Designing an antibody Fv against desulfoferrodoxin

The target is desulfoferrodoxin, a bacterial non-heme iron protein. The site on it consists mostly of loops and mixes acidic side chains with histidines and nonpolar patches.

Target sequence: MSNEQKFFICEHCGNIIGMIEDAGVPVVCCGKKMTELVANTTDGAQEKHVPVVEVKDNLVYVSVGNVPHPMVEEHFIMWVYLRTNQGGQRKSLTPGSEPKVVFALTEDEEVIEVFEYCNIHGLWKTVL

Starting heavy-chain and light-chain variable domains: VH: EVQLVESGGDLVKPGGSLKLSCAASGFTFGLYSDSWVRQTPDKRLEWVATINNSLNPTYYPDTVKGRFTISRDNAKNTLYLQMSSLKSEDTAMYYCTRLLVRRLKEKILTRYWGQGTSVTVSS VL: NIMMTQSPSSLAVSAGEKVTMNCKSSQSLPPDDDGDKPLAWYQQKPGQSPKLLIYWVSNRASGVPDRFTGSGSGTDFTLTISSVQTEDLAVYYCHQSGQNLTRTFGGGTKLEIK

In silico complex, binder last:
């Protein structure tokens, strides 16, 4: 099975899910199949949305992006997701905070990719 | 679509307390932020509180911080503003608003306003 | 705090004339992706609550006629009405919601129709 992390959104209500085990059956929300969020495919500015990732010792520093993304009521980074060879971690952000998060790794844990979700410009990722 | 109706405005003495309500009706899904905005007698508009439905963070300007509390009851679809230690400068028409940010592909921003409820703080 | 200063405070024009109103922020608003800073314009007609007119500097809200145009950059923003109609009698407010956690309105520009 693919080791890909997938996320889906309901275009009606805005529910977002991350798939843990994919049995190949579509997920339905509000009477419709959920839409897959495909990373790096929207019209947002790449320099503001592609996560900048730095790993130092057991810490993963993530900034969104090389140019800081807005964090205002109408336009902000809602969450950052770290995928490793051992699983995933997610940290939420709110308007007014800086577009940055830090994750901790355990022994033998290696970063595979980091996602971020912008309420306007969707899902973006960096693959390490 | 969304309709907002404020209530609870009254005449109160300085130092008093008052709780405003804003009943929301109509369809509201996805990301939204609810706010209270007041209009003083000189017609200036002043933001006084916001609550965002993504994790319910709250925000206040320094002029009301510590005195006003915004909250929301999702079961009743009702927004509240608890005001305490009221001052004469809090006299205003209080509006509730709901800001919707729709759809990733069509970035449509809409703000609904209620008709307001009047608060007078006077000896 | 970011202060928003509007000018003029009032003006009167004849129907059909072009009107320009200005809004100046005391600091640069946060960078945005497409020149879209968190700058909005609201229209408040007599006896009514405010109504969103323009968002993100230049985007018209639903139902707003195309005679209303927003523009600007840096600290200077403009609302233009290309051919004023009698129903445009209102006070117009600019508003910012930048990264400083403060959301502020300008003092308003009252538009009267002769």
């Amino acid at each position: 099975m693919s080791n890909e992390q997938k996320f889906f959104i309901c275009e009606h209500c805005g529910n977002i899910i991350g798939m843990i085990e994919d049995a190949g059956v579509p997920v339905v929300c509000c009477g419709k199949k959920m839409t897959e969020l495909v990373a790096n495919t929207t019209d947002g500015a790449q320099e503001k949305h592609v996560p900048v990732v730095e790993v130092k010792d057991n810490l993963v520093y993530v900034s969104v992006g090389n140019v800081p993304h807005p964090m205002v009521e109408e336009h902000f980074i809602m969450w950052v997701y770290l995928r490793t060879n051992q699983g995933g971690q997610r940290k939420s952000l709110t308007p007014g905070s800086e577009p940055k998060v830090v994750f901790a790794l355990t022994e033998d844990e290696e970063v595979i990719e980091v996602f971020e979700y912008c309420n306007i410009h969707g899902l973006w990722k960096t693959v390490l | 679509e969304v309709q907002l109706v404020e209530s609870g405005g009254d005449l109160v003495k300085p130092g008093g307390s008052l709780k405003l309500s804003c009943a929301a009706s109509g369809f509201t899904f996805g990301l939204y932020s609810d706010s209270w905005v007041r209009q003083t007698p000189d017609k200036r508009l002043e933001w006084v509180a916001t609550i965002n439905n993504s994790l319910n963070p709250t925000y206040y300007p320094d002029t009301v911080k510590g005195r006003f509390t915004i909250s929301r009851d999702n079961a009743k679809n009702t927004l509240y503003l608890q005001m305490s230690s009221l001052k004469s400068e809090d006299t205003a028409m209080y509006y509730c608003t709901r800001l919707l940010v729709r759809r990733l592909k069509e970035k449509i921003l809409t703000r609904y306003w209620g008709q307001g409820t009047s608060v007078t703080v006077s000896s | 705090n970011i202060m928003m200063t509007q000018s003029p405070s009032s003006l009167a024009v004849s129907a059909g004339e072009k009107v320009t109103m200005n809004c100046k922020s005391s600091q640069s608003l946060p960078p945005d992706d497409d020149g879209d800073k968190p700058l909005a314009w609201y229209q408040q007609k007599p006896g009514q609550s405010p109504k969103l007119l323009i968002y993100w500097v230049s985007n018209r809200a639903s139902g707003v006629p195309d005679r209303f145009t927003g523009s600007g950059s840096g600290t200077d923003f403009t609302l233009t009405i290309s051919s004023v109609q009698t129903e445009d009698l209102a006070v117009y407010y600019c508003h910012q919601s930048g990264q400083n956690l403060t959301r502020t309105f300008g003092g308003g520009t009252k538009l009267e129709i002769k």

Residues are numbered sequentially along each chain, not by an antibody scheme. All structures and binding outcomes here are predictions, with no affinity measurements behind them.

What does heavy-chain F29Y, in CDR-H1, do to the starting design? Predicted affinity is higher, and this variant becomes the current lead. Heavy-chain Phe29 lies against target His12 and Cys13, whereas tyrosine covers Cys13 and Gly14. Heavy-chain Leu31 moves from target Phe76 and Asn119 to Met78, heavy-chain Phe27 leaves target His12, and light-chain Leu101 gains target Pro95. The added hydroxyl may favor a slightly different seating of the loop.

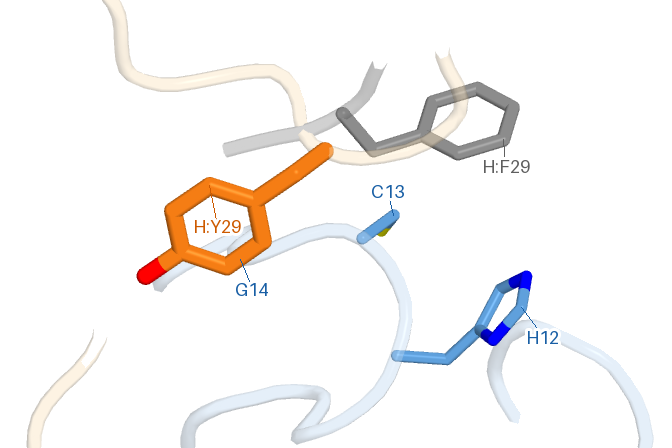
Heavy-chain F29Y beside target His12, Cys13 and Gly14, with the old side chain gray, the new one orange and target residues blue. Here and below, any dashes link polar atoms that lie close in one sampled model; the text counts only contacts that most of the models share.

How does the current lead respond to heavy-chain R111H, in CDR-H3? It ranks far lower, and the change is dropped. Heavy-chain Arg111 forms a salt bridge with target Glu73, while the histidine variant cannot be placed reliably on the target. Histidine is shorter and mostly uncharged, so it probably cannot maintain that pairing.

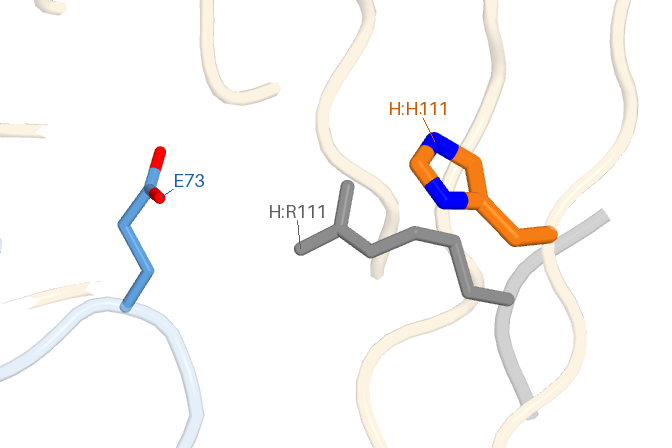
Heavy-chain R111H with target Glu73.

What follows from heavy-chain S33T, in CDR-H1? By the model, the design is much less likely to bind, so serine stays. Heavy-chain Ser33 sits against target Glu73 and hydrogen-bonds to it. Threonine keeps a hydroxyl but yields no dependable bound structure, which suggests that there is little room for its extra methyl group.

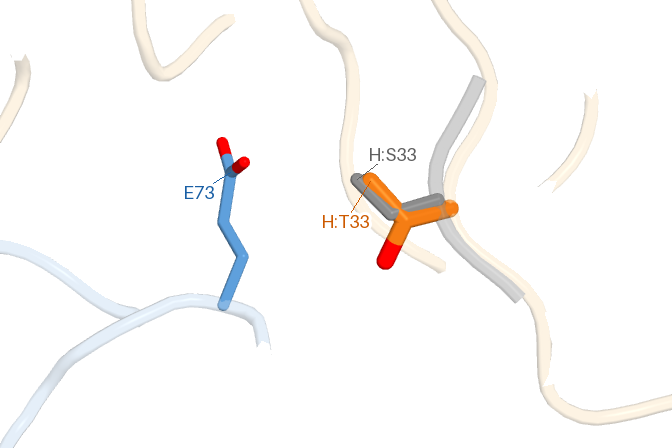
Heavy-chain S33T with target Glu73.

Where does heavy-chain Y29S rank? It falls far below the current lead. Heavy-chain Tyr29 rests on target Cys13 and Gly14, and with serine the binding arrangement becomes uncertain. A hydroxyl on a short side chain seems a poor substitute for the broad surface of a ring.

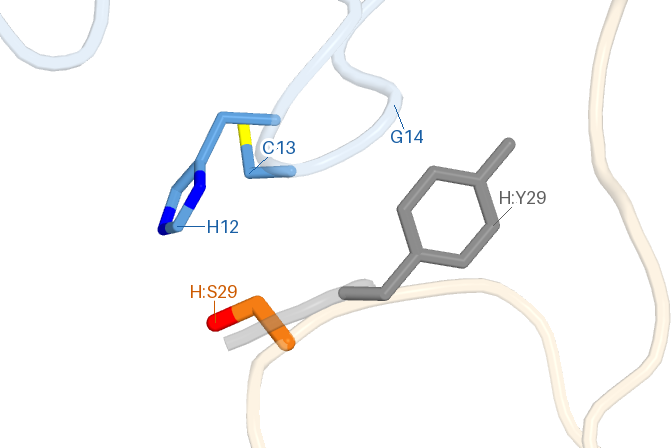
Heavy-chain Y29S near target His12, Cys13 and Gly14.

What is the effect of light-chain D33Q, in CDR-L1? The change is predicted to destabilize the complex and is not kept. Light-chain Asp33 contacts target Ala45, Lys48, His49 and His121, hydrogen-bonding to both histidines. Glutamine holds no consistent contact, and heavy-chain Tyr59 also loses its packing and hydrogen bond with target Pro95. A short, negatively charged side chain likely suits this cluster of lysine and histidines better than a longer, neutral one.

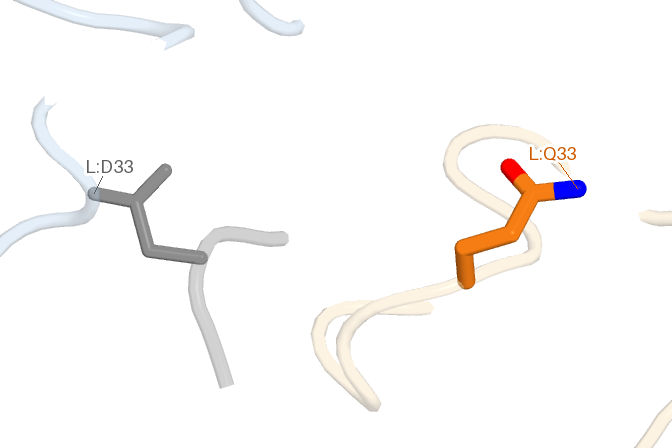
Light-chain D33Q, with the previous binder superimposed on the new pose.

How does a trial of heavy-chain R111Y turn out? Predicted affinity is lower, and arginine remains. The salt bridge to target Glu73 gives way to a glancing contact with Glu74. Light-chain Leu101 gains target Val72, but light-chain Arg103 no longer nestles against target Glu73. Together with the histidine result, this points to a need for arginine's charge and reach.

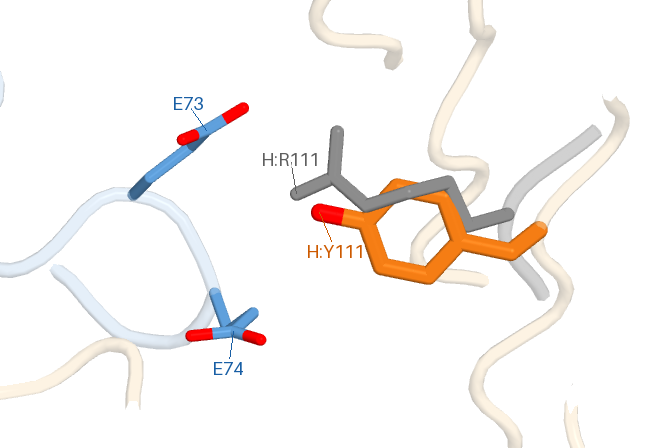
Heavy-chain R111Y with target Glu73 and Glu74.

What happens with heavy-chain R103H, in CDR-H3? The variant ranks lower and is set aside. Heavy-chain Arg103 makes a salt bridge with target Asp43, leans on Ile120 and hydrogen-bonds to His121. Histidine instead meets target Ile9 and Tyr117, with a hydrogen bond to the latter. Elsewhere, heavy-chain Tyr29 gains target His12 and light-chain Arg103 gains a salt bridge to target Glu74, while heavy-chain Leu55 and Pro57 lose their hold on the target's Ser92 to Thr94 stretch. The new contacts apparently do not make up for those lost.

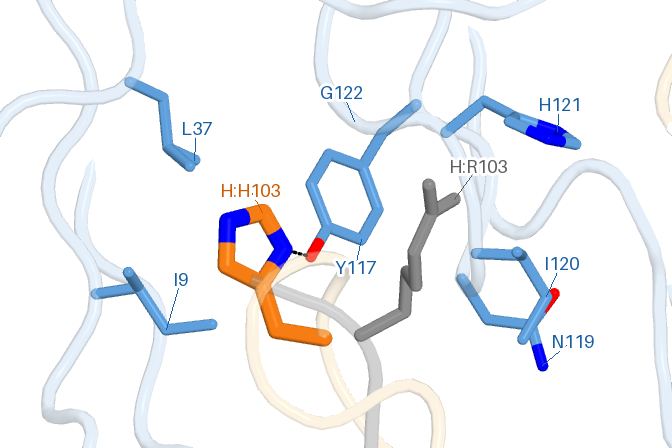
Heavy-chain R103H among target residues including Ile9, Tyr117, Ile120 and His121.

How does light-chain W56S, in CDR-L2, affect the complex? It is predicted to destabilize it severely, so tryptophan is retained. Light-chain Trp56 lies against target Ile120, and no trustworthy complex emerges with serine. The likely cause is the loss of a large nonpolar face that covers the isoleucine.

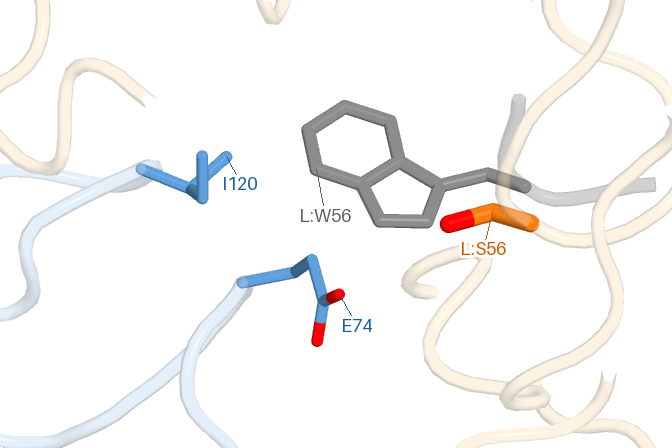
Light-chain W56S with target Glu74 and Ile120.

What comes of heavy-chain L109F, in CDR-H3? Predicted affinity is much lower, and the current lead stands. Heavy-chain Leu109 contacts target Glu74, but the phenylalanine variant has no reliable placement to compare. Both side chains are hydrophobic, so the ring's greater bulk or flat shape may be the problem.

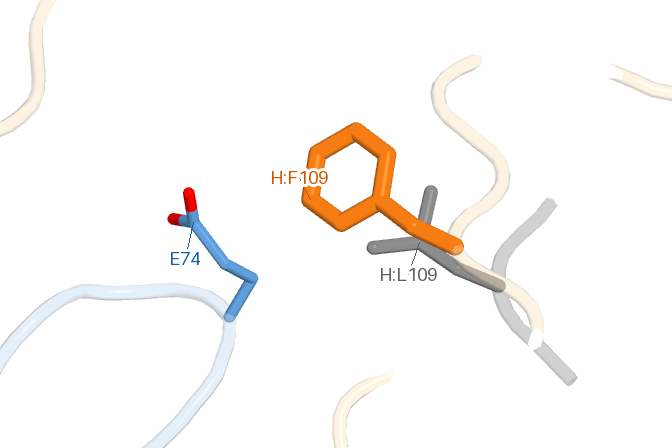
Heavy-chain L109F with target Glu74.

How does heavy-chain Y29N compare with the current lead? It is less likely to bind, by the model, and tyrosine stays. Where the ring spans target Cys13 and Gly14, asparagine only grazes Cys13. Heavy-chain Leu31 regains target Phe76, while heavy-chain Val101 loses target Ile120. The setback is smaller than with serine, consistent with a position that rewards side-chain surface.

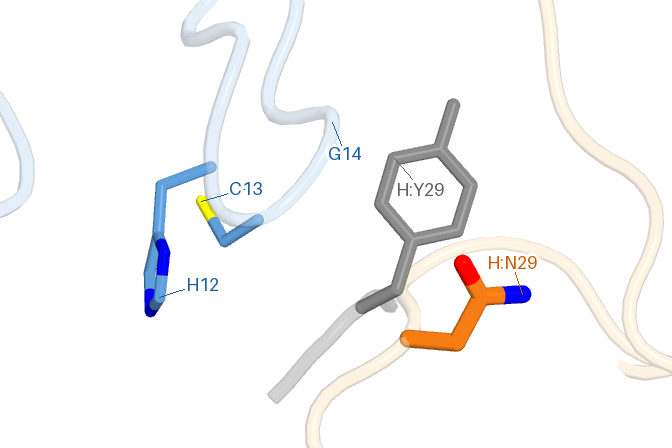
Heavy-chain Y29N near target His12, Cys13 and Gly14.

What does heavy-chain L99I, in CDR-H3, bring? The design ranks lower, so leucine is kept. Heavy-chain Leu99 touches target Glu73, and isoleucine touches both Glu73 and Glu74, so the contacts do not explain the result. Branching closer to the backbone might strain the loop.

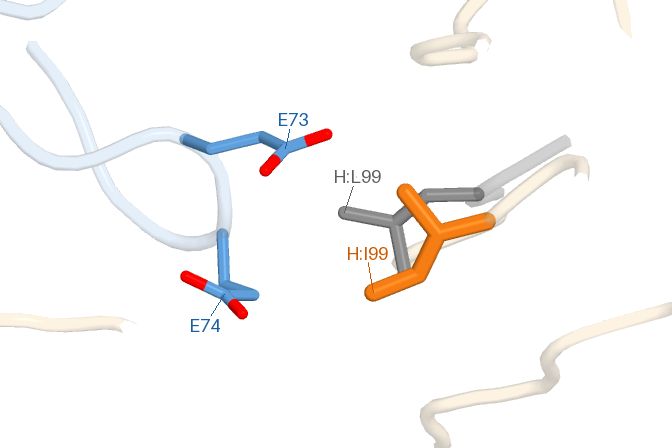
Heavy-chain L99I with target Glu73 and Glu74.

And what of heavy-chain L99N, at the same position? The model makes binding far less likely, and the change is discarded. Leucine's contact with target Glu73 has no counterpart to inspect, because the new complex is too uncertain. Although its target neighbor is charged, this position seems to prefer a nonpolar side chain, and the isoleucine trial suggests that shape matters too.

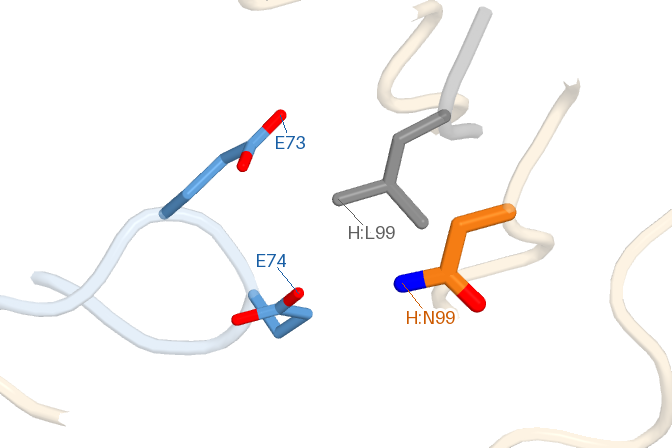
Heavy-chain L99N with target Glu73 and Glu74.

What is the outcome of light-chain P38Y, in CDR-L1? The change is predicted to stabilize the complex, and it joins heavy-chain F29Y in the current lead. Light-chain Pro38 only brushes target Glu74, whereas tyrosine lies against Val72 and His75 and hydrogen-bonds to His75. The larger side chain plausibly fills unused space, offering a ring to the valine and a polar partner to the histidine.

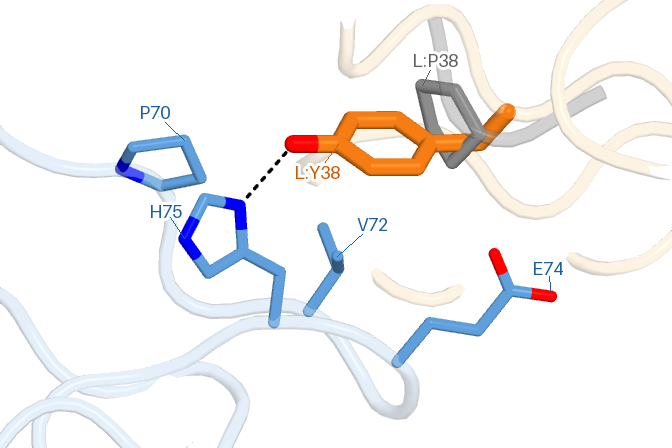
Light-chain P38Y with target Pro70, Val72, Glu74 and His75.

How does this lead fare with heavy-chain S33H? It ranks far lower, and serine is retained. Heavy-chain Ser33 still touches and hydrogen-bonds to target Glu73 in the current lead, while histidine gives no convincing bound arrangement. Both histidine and threonine can form hydrogen bonds, so crowding is the simplest inference for both results.

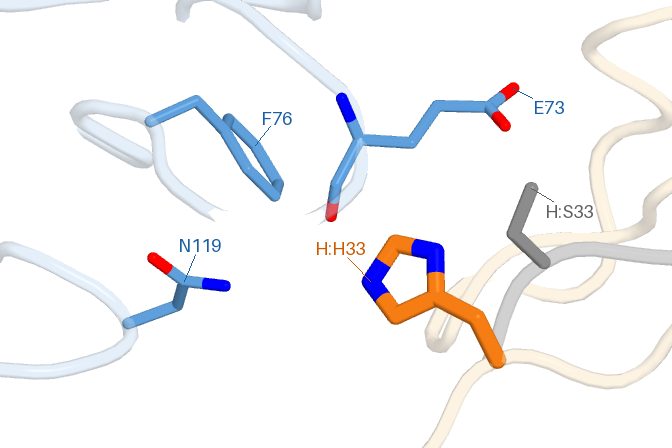
Heavy-chain S33H with target Glu73, Phe76 and Asn119.

The best design overall carries heavy-chain F29Y and light-chain P38Y. It ranks far higher than the start, and its interface is predicted with moderate confidence.

Final sequences: VH: EVQLVESGGDLVKPGGSLKLSCAASGFTYGLYSDSWVRQTPDKRLEWVATINNSLNPTYYPDTVKGRFTISRDNAKNTLYLQMSSLKSEDTAMYYCTRLLVRRLKEKILTRYWGQGTSVTVSS VL: NIMMTQSPSSLAVSAGEKVTMNCKSSQSLPPDDDGDKYLAWYQQKPGQSPKLLIYWVSNRASGVPDRFTGSGSGTDFTLTISSVQTEDLAVYYCHQSGQNLTRTFGGGTKLEIK

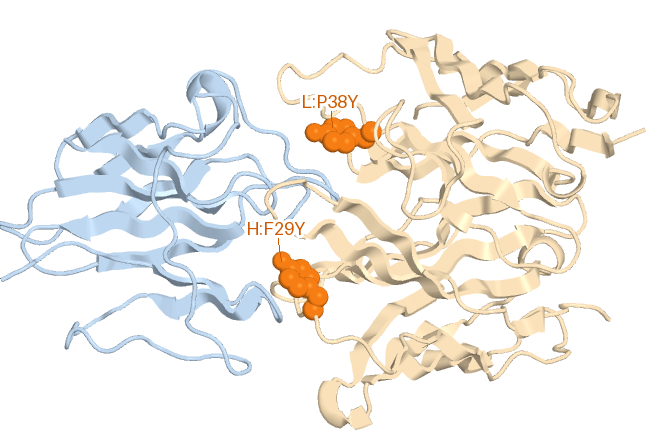
The whole final complex, with the target pale blue, the binder pale orange and the side chains that differ from the start as orange spheres.

The predictions favor a binder that fits closely around the target loop from Val72 to His75. Target Glu73 takes salt bridges from heavy-chain Arg111 and light-chain Arg103, a hydrogen bond from the small heavy-chain Ser33, and nonpolar contact from heavy-chain Leu99. Heavy-chain Leu109 supplies a similar contact to target Glu74.

Around that center, they favor aromatic side chains: heavy-chain Tyr29 on target Cys13 and Gly14, light-chain Tyr38 on target Val72 and His75, and light-chain Trp56 on target Ile120. They also favor the acidic light-chain Asp33, which pairs with target Lys48 in the final complex, and the long, basic heavy-chain Arg103, which ends up against target Tyr117 and Ile120.

By the same predictions, the changes to avoid are enlarging heavy-chain Ser33, altering the shape or polarity of heavy-chain Leu99, putting a ring at heavy-chain position 109, and trading heavy-chain Tyr29 or light-chain Trp56 for small polar residues. Neutral replacements for heavy-chain Arg103, heavy-chain Arg111 and light-chain Asp33 are disfavored as well, even where they bring new contacts.